A nanobody against a DUF4265 domain-containing protein

The surface this nanobody covered, on a DUF4265 domain-containing protein from Gammaproteobacteria, was assembled from strands, neighbouring loops and one face of a helix, and mixed hydrophobic side chains with charged ones and exposed backbone. All structures and changes in binding described here came from computation, not measurement.

Target sequence: MIKDVSIVFPGEGLTTGCEVEEIGKDLYILREHPLMSDSAMYGDTIEAVEDSPGQIRFVKVVQESDSQMYDFILTKEIVESEQFKKLKVRLSDNNIFWQNDFGGCFTCFVPQGCSIDIEHEIKQIIT

Starting nanobody: DVQLQASGGGSVQAGGSLRLSCVASQNINDDTQGGWYRQVPGSQRERVALIFRDFINYAGSVEGRFTISRDNAKNSIYLQMNNLKPEDSAVYYCRAVIVFAYWGQGTQVTVSS

Computed backbone of the complex, before any changes:
């Protein structure tokens, strides 16, 4: 069952919202990247304990995603450009998850074996 | 490309202080995501501090002892480390996201009892 929760990351002193899929007792797949977290990323399976309705407390990653995460900070001009919009469509068409946050934060999760060089693609847009 | 130059590490006794500096070769601003990470041999890097616009965050193990700051005029990100403990010994790396993510070369911090 997919739902939106707040995840408390005690070691990081961080609480952030995240879409998760509950797959068993205290087991969740992250269906969105928990913004600002360094403990877990999109696609990870985590162990977490529900402290109150809609809030879970991170314990550990039990299975890592096979993707490499890339972070970018893009200007509003780039985020709204046709070139960037086309890139996002192409990433989605190739099953590459991406997430825009806070006007310019762009995170991309490139699976192992994918030939797309996301850093090169972004460089072509900003030049 | 951007180069980050980390400095300020060294040896201190427990209870001591050090200030780490990370100088970027390009201008930084409030939209630059800055961070400090540390790594002991055989372990993964862990983030100890993050600064991004109004958001400042610390690992629980350093909160209250470490302070991250940014000086845009000096293209620098700092980590003030107070009340150092032996378990703070590590190589410290700065990271900045200026469109792309960049890493400094690291600076060794050694805290003896």
């Amino acid at each position: 069952m997919i739902k939106d929760v707040s995840i408390v990351f005690p070691g990081e002193g961080l609480t952030t919202g995240c879409e998760v899929e509950e797959i068993g007792k205290d087991l969740y797949i992250l269906r969105e990247h928990p913004l600002m977290s360094d403990s877990a990323m999109y696609g990870d399976t985590i162990e977490a304990v529900e402290d109150s309705p809609g809030q879970i407390r991170f314990v550990k990653v039990v299975q890592e995603s096979d993707s490499q995460m890339y972070d970018f900070i893009l200007t509003k001009e780039i985020v709204e450009s046709e070139q960037f919009k086309k890139l996002k469509v192409r990433l989605s068409d190739n099953n590459i998850f991406w997430q825009n946050d806070f006007g310019g934060c762009f995170t991309c999760f490139v699976p192992q074996g994918c030939s797309i060089d996301i850093e090169h693609e972004i460089k072509q847009i900003i030049t | 490309d951007v180069q980050l130059q980390a400095s300020g590490g060294g040896s201190v006794q427990a209870g001591g202080s050090l200030r780490l500096s990370c100088v970027a070769s390009q201008n930084i601003n409030d939209d630059t995501q800055g961070g400090w990470y540390r790594q002991v041999p055989g372990s993964q890097r862990e983030r100890v501090a993050l600064i991004f616009r109004d958001f400042i965050n610390y690992a629980g193990s350093v909160e209250g002892r470490f302070t991250i700051s940014r000086d845009n005029a000096k293209n620098s990100i700092y980590l003030q480390m107070n009340n150092l403990k032996p378990e703070d010994s590590a190589v410290y790396y700065c990271r900045a996201v200026i469109v792309f993510a960049y890493w400094g070369q690291g600076t060794q911090v050694t805290v003896s009892s």

Residues are numbered sequentially along each chain, without an antibody scheme. At the start, the binder's framework residue Arg47 formed a salt bridge with target Glu12, and Gly60 made a backbone hydrogen bond with target Gly11. CDR2 gathered around target Met36, while CDR3 followed the strand from target Asp71 to Ile73 and reached the helix. Each step made substitutions in the best design so far, called the parent.

1. Once V99D was made, the predicted interaction was severely undermined, and the nanobody had no reliable placement. Binder Val99, in CDR3, had shared a backbone hydrogen bond with target Ile73. Aspartate has the same backbone, so the likely problem was its charge, which is costly to bury in hydrophobic surroundings.

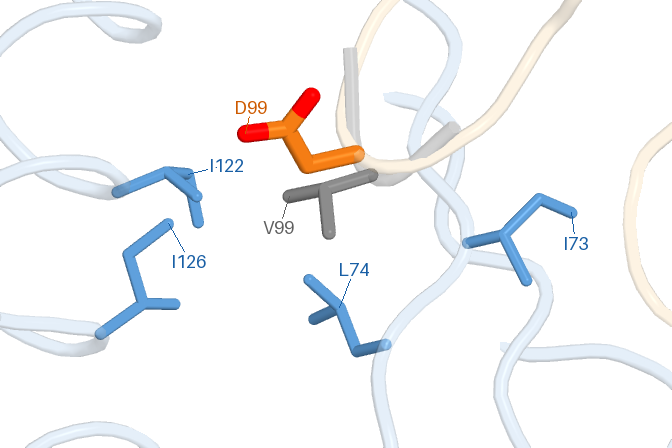
V99D overlaid on the parent's pose near target Ile73, Leu74 and Ile126, with the old side chain gray, the new one orange and target residues blue. Here and below, any dashes link polar atoms that lie close in one sampled model; some don't hold up in repeat predictions, and the text doesn't count them.

2. The takeaway for F100A was that predicted binding deteriorated sharply, leaving no dependable pose. Binder Phe100, also in CDR3, had rested against target Phe72 and the helix residues Glu119, Ile122, Lys123 and Ile126. A lone methyl group presumably could not fill that space.

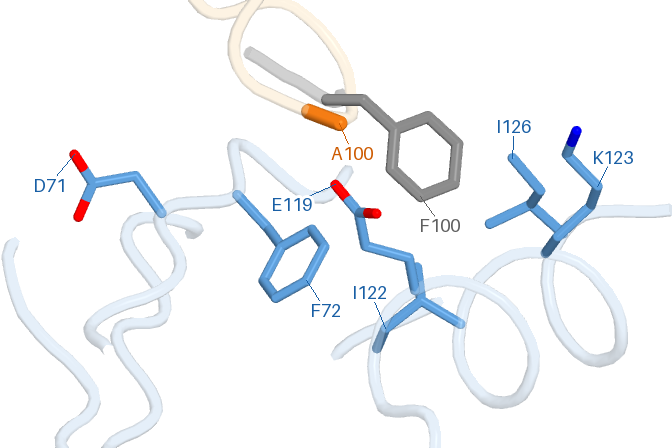
F100A overlaid on the parent's pose near target Phe72, Ile122 and Ile126.

3. F100Y gave what was probably a far worse binder, again without a convincing pose. Tyrosine kept the binder's ring and added only a hydroxyl. This suggested that the site between target Phe72 and the helix lacked either room or a hydrogen-bonding partner for a polar tip.

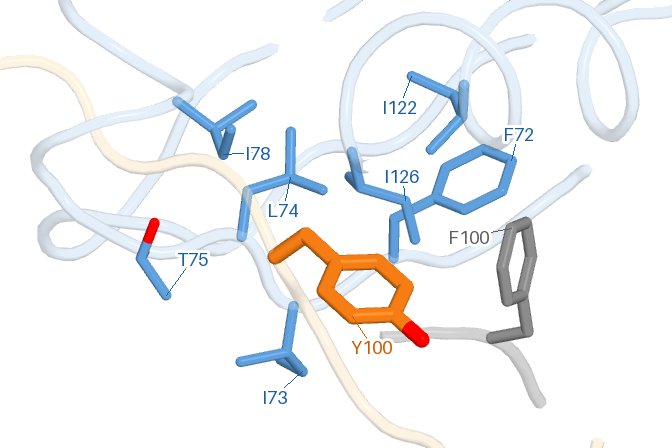
F100Y overlaid on the parent's pose near target Phe72, Leu74 and Ile122.

4. With N57L in place, the modelled interaction was strengthened. Binder Asn57, in CDR2, had hydrogen-bonded to the backbone of target Glu12 and Gly13, whereas leucine lay against target Leu14. Burying nonpolar surface apparently paid better than polar bonds for which water competes. This design became the parent.

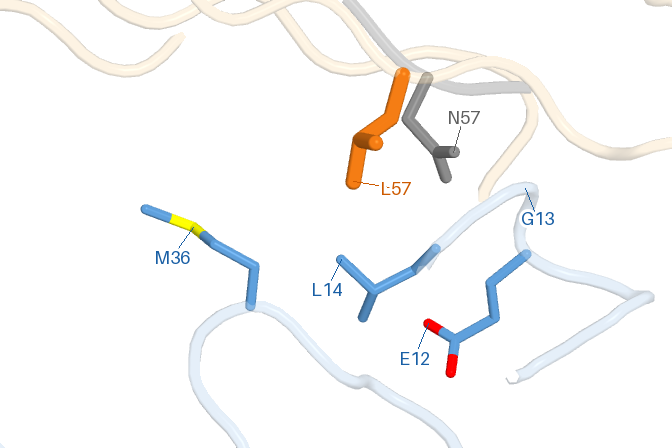
N57L beside target Glu12, Gly13 and Leu14.

5. For F52I/F100T, predicted binding fell steeply, and no trustworthy pose emerged. Binder Phe52, in CDR2, had covered target Met36, Ile73, Gly103 and Cys105, while Phe100 had bridged target Phe72 and the helix. Both rings gave way to smaller, branched side chains, and either loss could have been responsible.

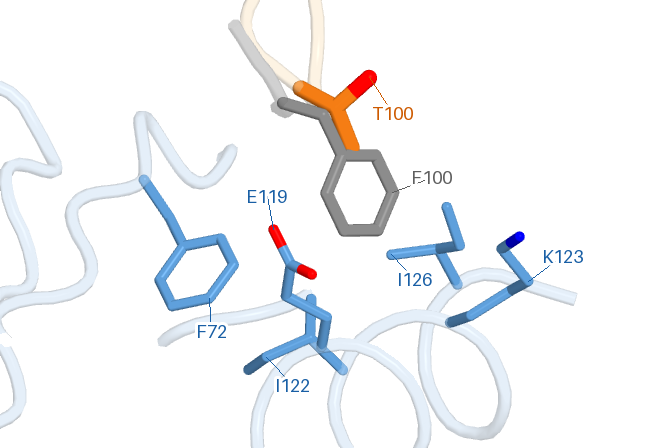
F100T overlaid on the parent's pose near target Phe72, Ile122 and Lys123.

6. R53F was likely a worse binder. Binder Arg53, in CDR2, had leaned on target Gly103 and hydrogen-bonded to its backbone. Phenylalanine found no lasting contact, although binder Phe52 picked up target Phe102. The rigid ring seemed to offer nothing in exchange for what the flexible arginine had supplied.

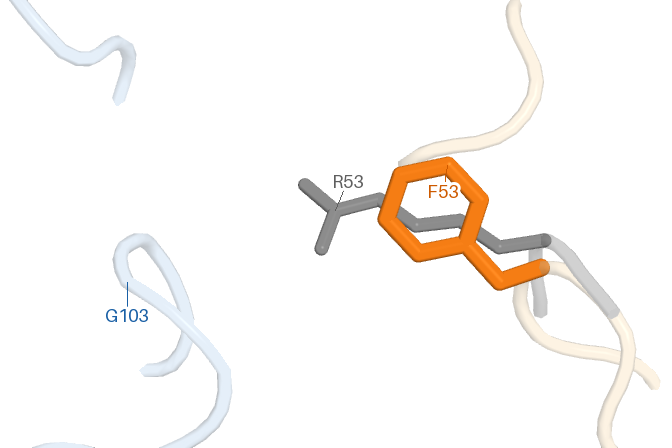
R53F beside target Gly103.

7. After Y58K, the predicted interaction was preserved at about the parent's level. Binder Tyr58, in CDR2, only grazed target Glu12 and Gly13, and so did lysine, forming no salt bridge. Binder Phe55 gained contact with target Phe102, to no evident benefit, and the parent was retained.

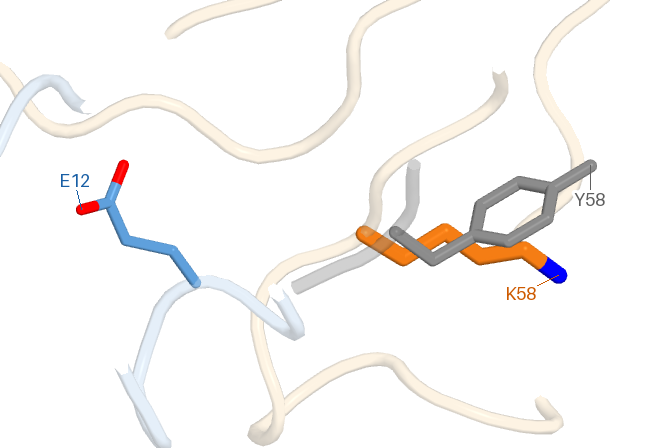
Y58K beside target Glu12.

8. The result for F100M was that predicted binding improved. Binder Met100 kept the ring's contacts with target Phe72, Glu119, Ile122 and Lys123, though not Ile126, and binder Arg47 gained a backbone hydrogen bond with target Asp38. Long, nonpolar and flexible, methionine may have fitted the site more comfortably. It was carried forward.

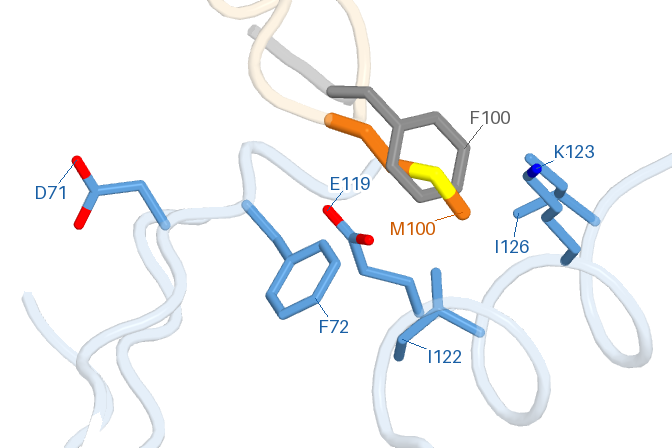
F100M among target Phe72, Glu119, Ile122 and Lys123.

9. Y58E was probably a neutral change for binding. Like the binder's tyrosine, glutamate merely brushed target Glu12 and Gly13, while a salt bridge appeared elsewhere between binder Asp1 and target Lys123. Tolerance of both charges suggested that this side chain mostly faced solvent. Tyr58 stayed.

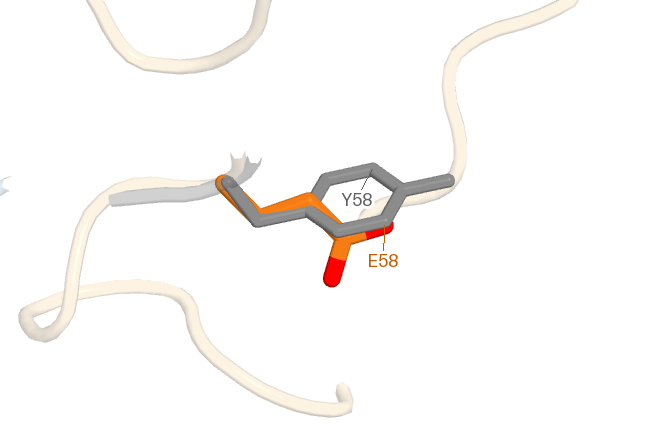
Y58E, with no target residue close enough to be drawn.

10. Once F55Y/V99I was introduced, the computed interaction remained much like the parent's. In CDR2, binder Tyr55 kept phenylalanine's contact with target Met36 and added Phe102. Binder Ile99, like valine, bonded to the backbone of target Ile73 and touched Ile126. Binder Phe52 lost target Met36, and the salt bridge from binder Asp1 reappeared. These conservative swaps were tolerated together but not kept.

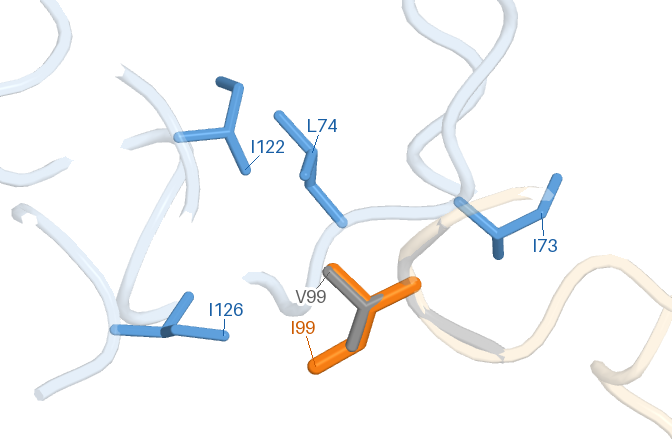
V99I beside target Ile73 and Ile126.

11. The takeaway for Q33T/A59G was a large drop in predicted binding, with no secure pose. Binder Gln33, in CDR1, had scarcely reached target Met36 and Asp71, and Ala59, in CDR2, had only skimmed target Gly11 and Glu12. Such light contacts did not explain the result; altered loop shape or flexibility was one possibility.

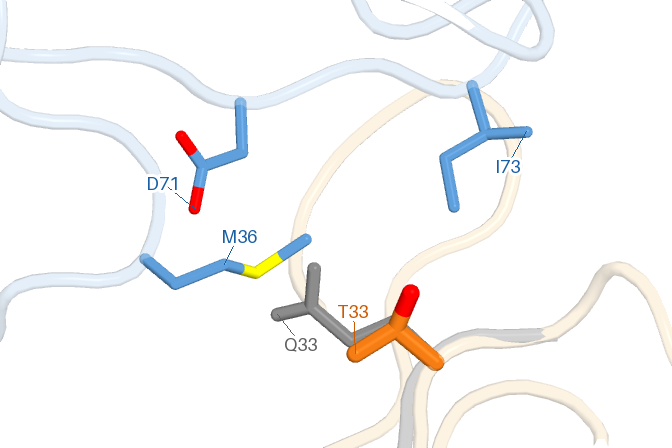
Q33T overlaid on the parent's pose near target Met36, Asp71 and Ile73.

12. A59Y/A101H was expected to bind far worse, and could not be placed reliably. Binder Ala59 had lain at the fringe of target Gly11 and Glu12, and Ala101, in CDR3, at the fringe of target Asp71. Larger side chains might have crowded the interface, but neither could be blamed individually.

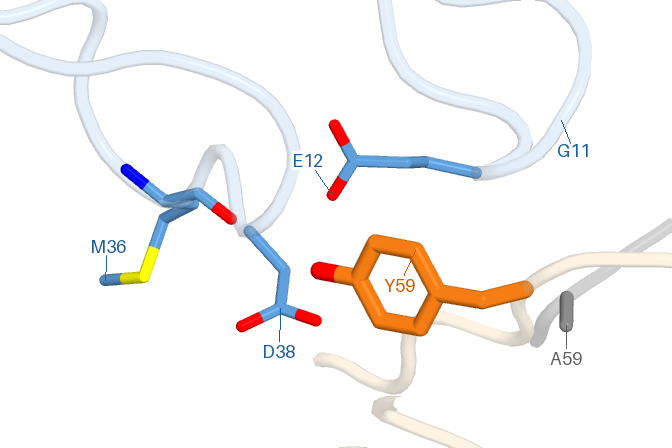
A59Y overlaid on the parent's pose near target Gly11, Glu12 and Asp38.

13. With F52S, the predicted interaction was badly undermined and the pose became uncertain. The binder's ring had spanned target Met36, Ile73 and Cys105. Small, polar serine probably left that hydrophobic patch uncovered, and this time the loss could be traced to position 52 alone.

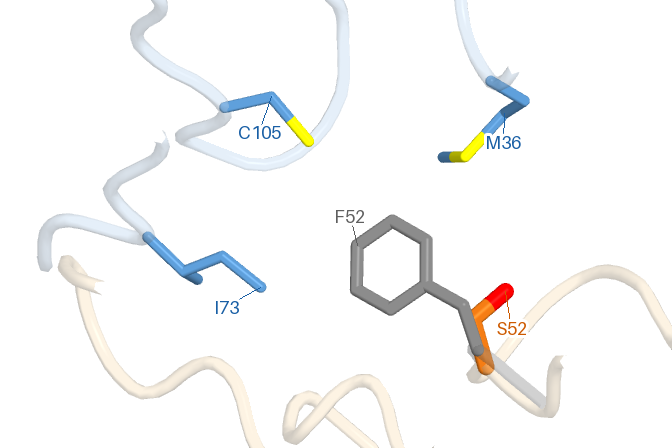
F52S overlaid on the parent's pose near target Met36, Ile73 and Cys105.

14. For F55G, modelled binding deteriorated greatly, and no credible pose remained. Binder Phe55 had sat against target Met36. Glycine removed that packing and may also have loosened CDR2, whereas tyrosine, tolerated in step 10, had preserved the ring.

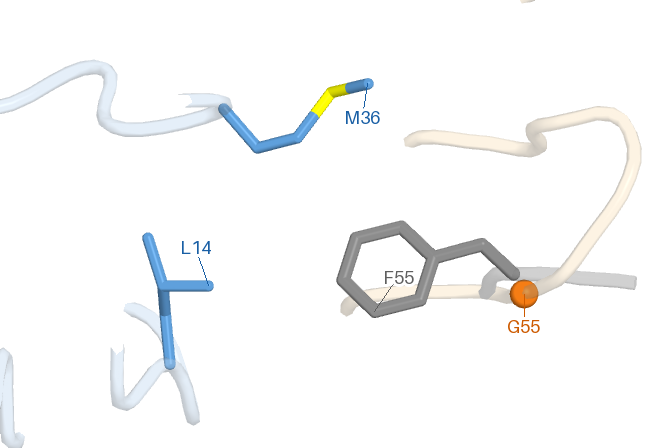
F55G overlaid on the parent's pose near target Leu14 and Met36.

15. V97I was probably a better binder. In CDR3, binder Ile97 met the same target residues as valine had: Asp71, Phe72 and Ile73. With no new partner to explain the gain, the extra carbon plausibly filled the existing space more snugly. The substitution joined the parent.

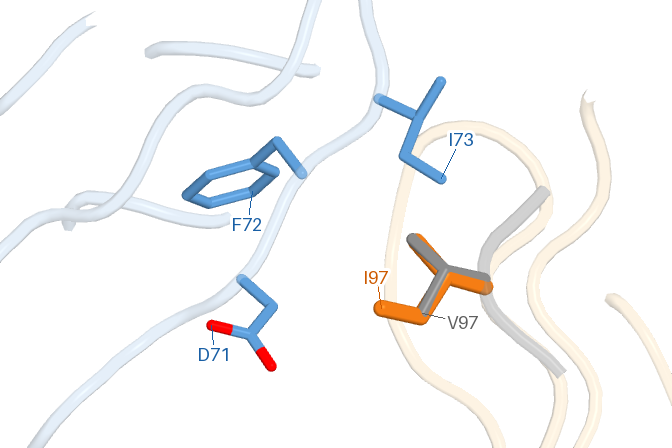
V97I against target Asp71, Phe72 and Ile73.

16. Once R53M/A59H was made, the predicted interaction was strengthened. Binder Met53 gave up arginine's hydrogen bond to target Gly103 and settled against Phe102, while His59, like alanine, hardly touched target Gly11. Binder Phe52 gained target Gly103 and binder Phe55 gained Phe102, as binder Leu50 and Phe52 lost target Met36. Flexible methionine may have reached a hydrophobic partner that the ring in step 6 missed, but the credit could not be divided. Both substitutions were carried forward.

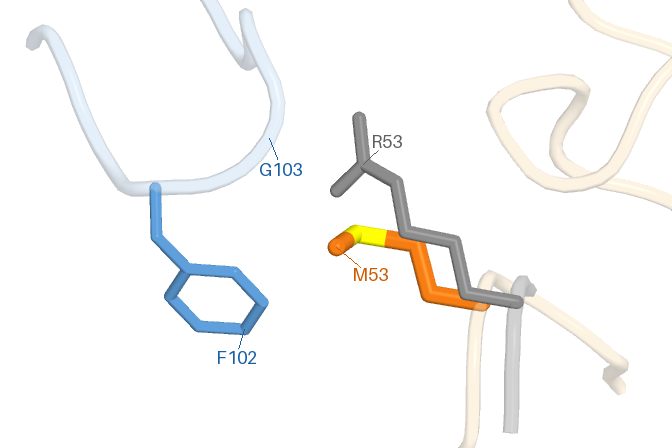
R53M beside target Phe102 and Gly103.

17. The result for L57F was a steep decline in predicted binding. Binder Phe57 kept leucine's contact with target Leu14 and added Met36, which binder Phe52 also regained. However, binder Phe52 lost target Gly103, Met53 lost target Phe102, and Phe55 lost target Met36. The larger ring seemed to disturb the packing of its CDR2 neighbours.

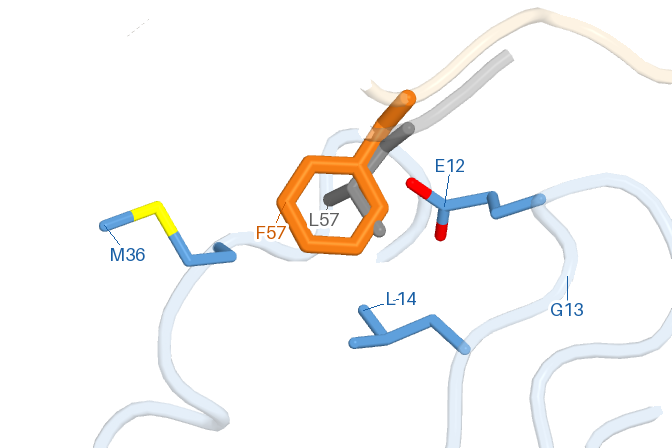
L57F beside target Leu14 and Met36.

18. Y58P was likely a worse binder. Both tyrosine and proline made only glancing contact with target Gly11, Glu12 and Gly13, so contacts offered no explanation. Since lysine and glutamate had been tolerated at this binder position, proline's backbone restriction and missing amide hydrogen were the likelier causes.

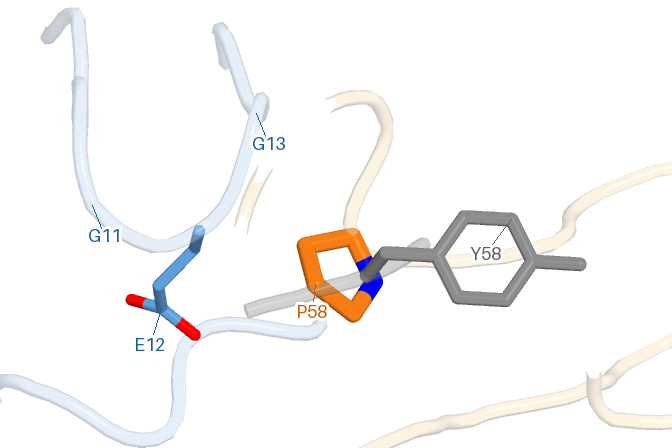
Y58P beside target Gly11, Glu12 and Gly13.

19. After D31L/L57F, the modelled interaction was heavily undermined. In CDR1, binder Leu31 stayed as marginal to target Ile73 as aspartate had been. Binder Phe57 touched target Met36 instead of Leu14, and the same CDR2 contacts disappeared as in step 17. L57F alone had caused a large decline there, so it probably accounted for this one too.

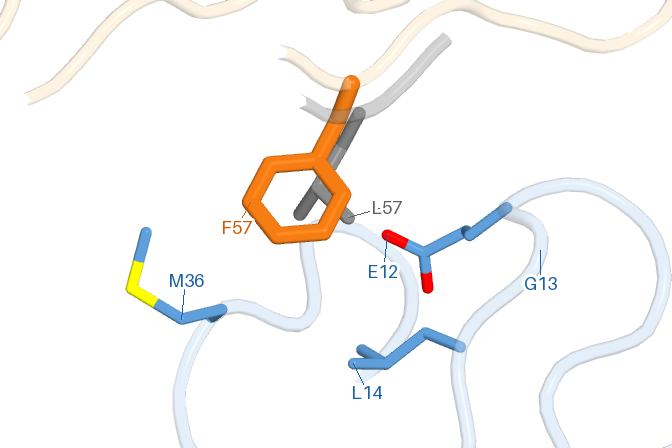
L57F beside target Leu14 and Met36.

The best design overall came from step 16 and carried R53M/N57L/A59H/V97I/F100M. It was predicted to bind far better than the starting nanobody, with a confidently modelled interface.

Final nanobody: DVQLQASGGGSVQAGGSLRLSCVASQNINDDTQGGWYRQVPGSQRERVALIFMDFILYHGSVEGRFTISRDNAKNSIYLQMNNLKPEDSAVYYCRAIIVMAYWGQGTQVTVSS

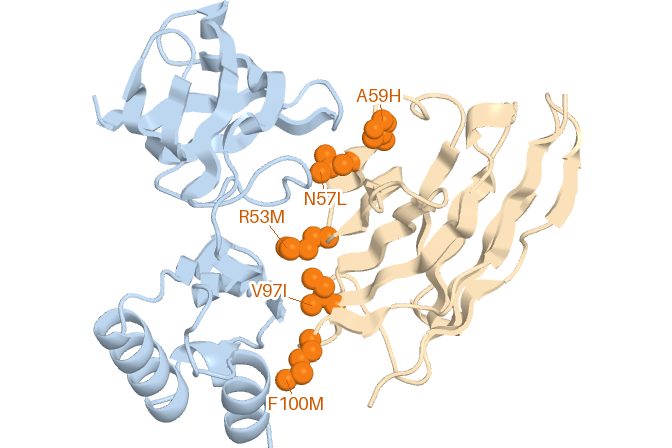
The final complex, with the target pale blue, the binder pale orange and side chains that differ from the start as orange spheres.

For this target, the predictions favored closely fitted hydrophobic side chains in CDR2 and CDR3. In CDR2, that meant phenylalanine at 52 over target Ile73, Phe102 and Cys105, an aromatic ring at 55 against target Met36, and leucine at 57 against target Leu14. Methionine at 53, facing target Phe102, was favored alongside His59. In CDR3, they favored isoleucine at 97 along the target strand, a branched nonpolar residue at 99 with its backbone bonded to target Ile73, and methionine at 100 between target Phe72 and the helix.

Polar contacts persisted around this core, with binder Arg47 paired to target Glu12, Arg95 to target Asp71, and Gly60 to target Gly11, although those positions were never varied. Binder position 58 accepted either charge. The predictions argued against tiny residues at 52, 55 or 100, aspartate at 99, tyrosine at 100, phenylalanine at 53 or 57, and proline at 58.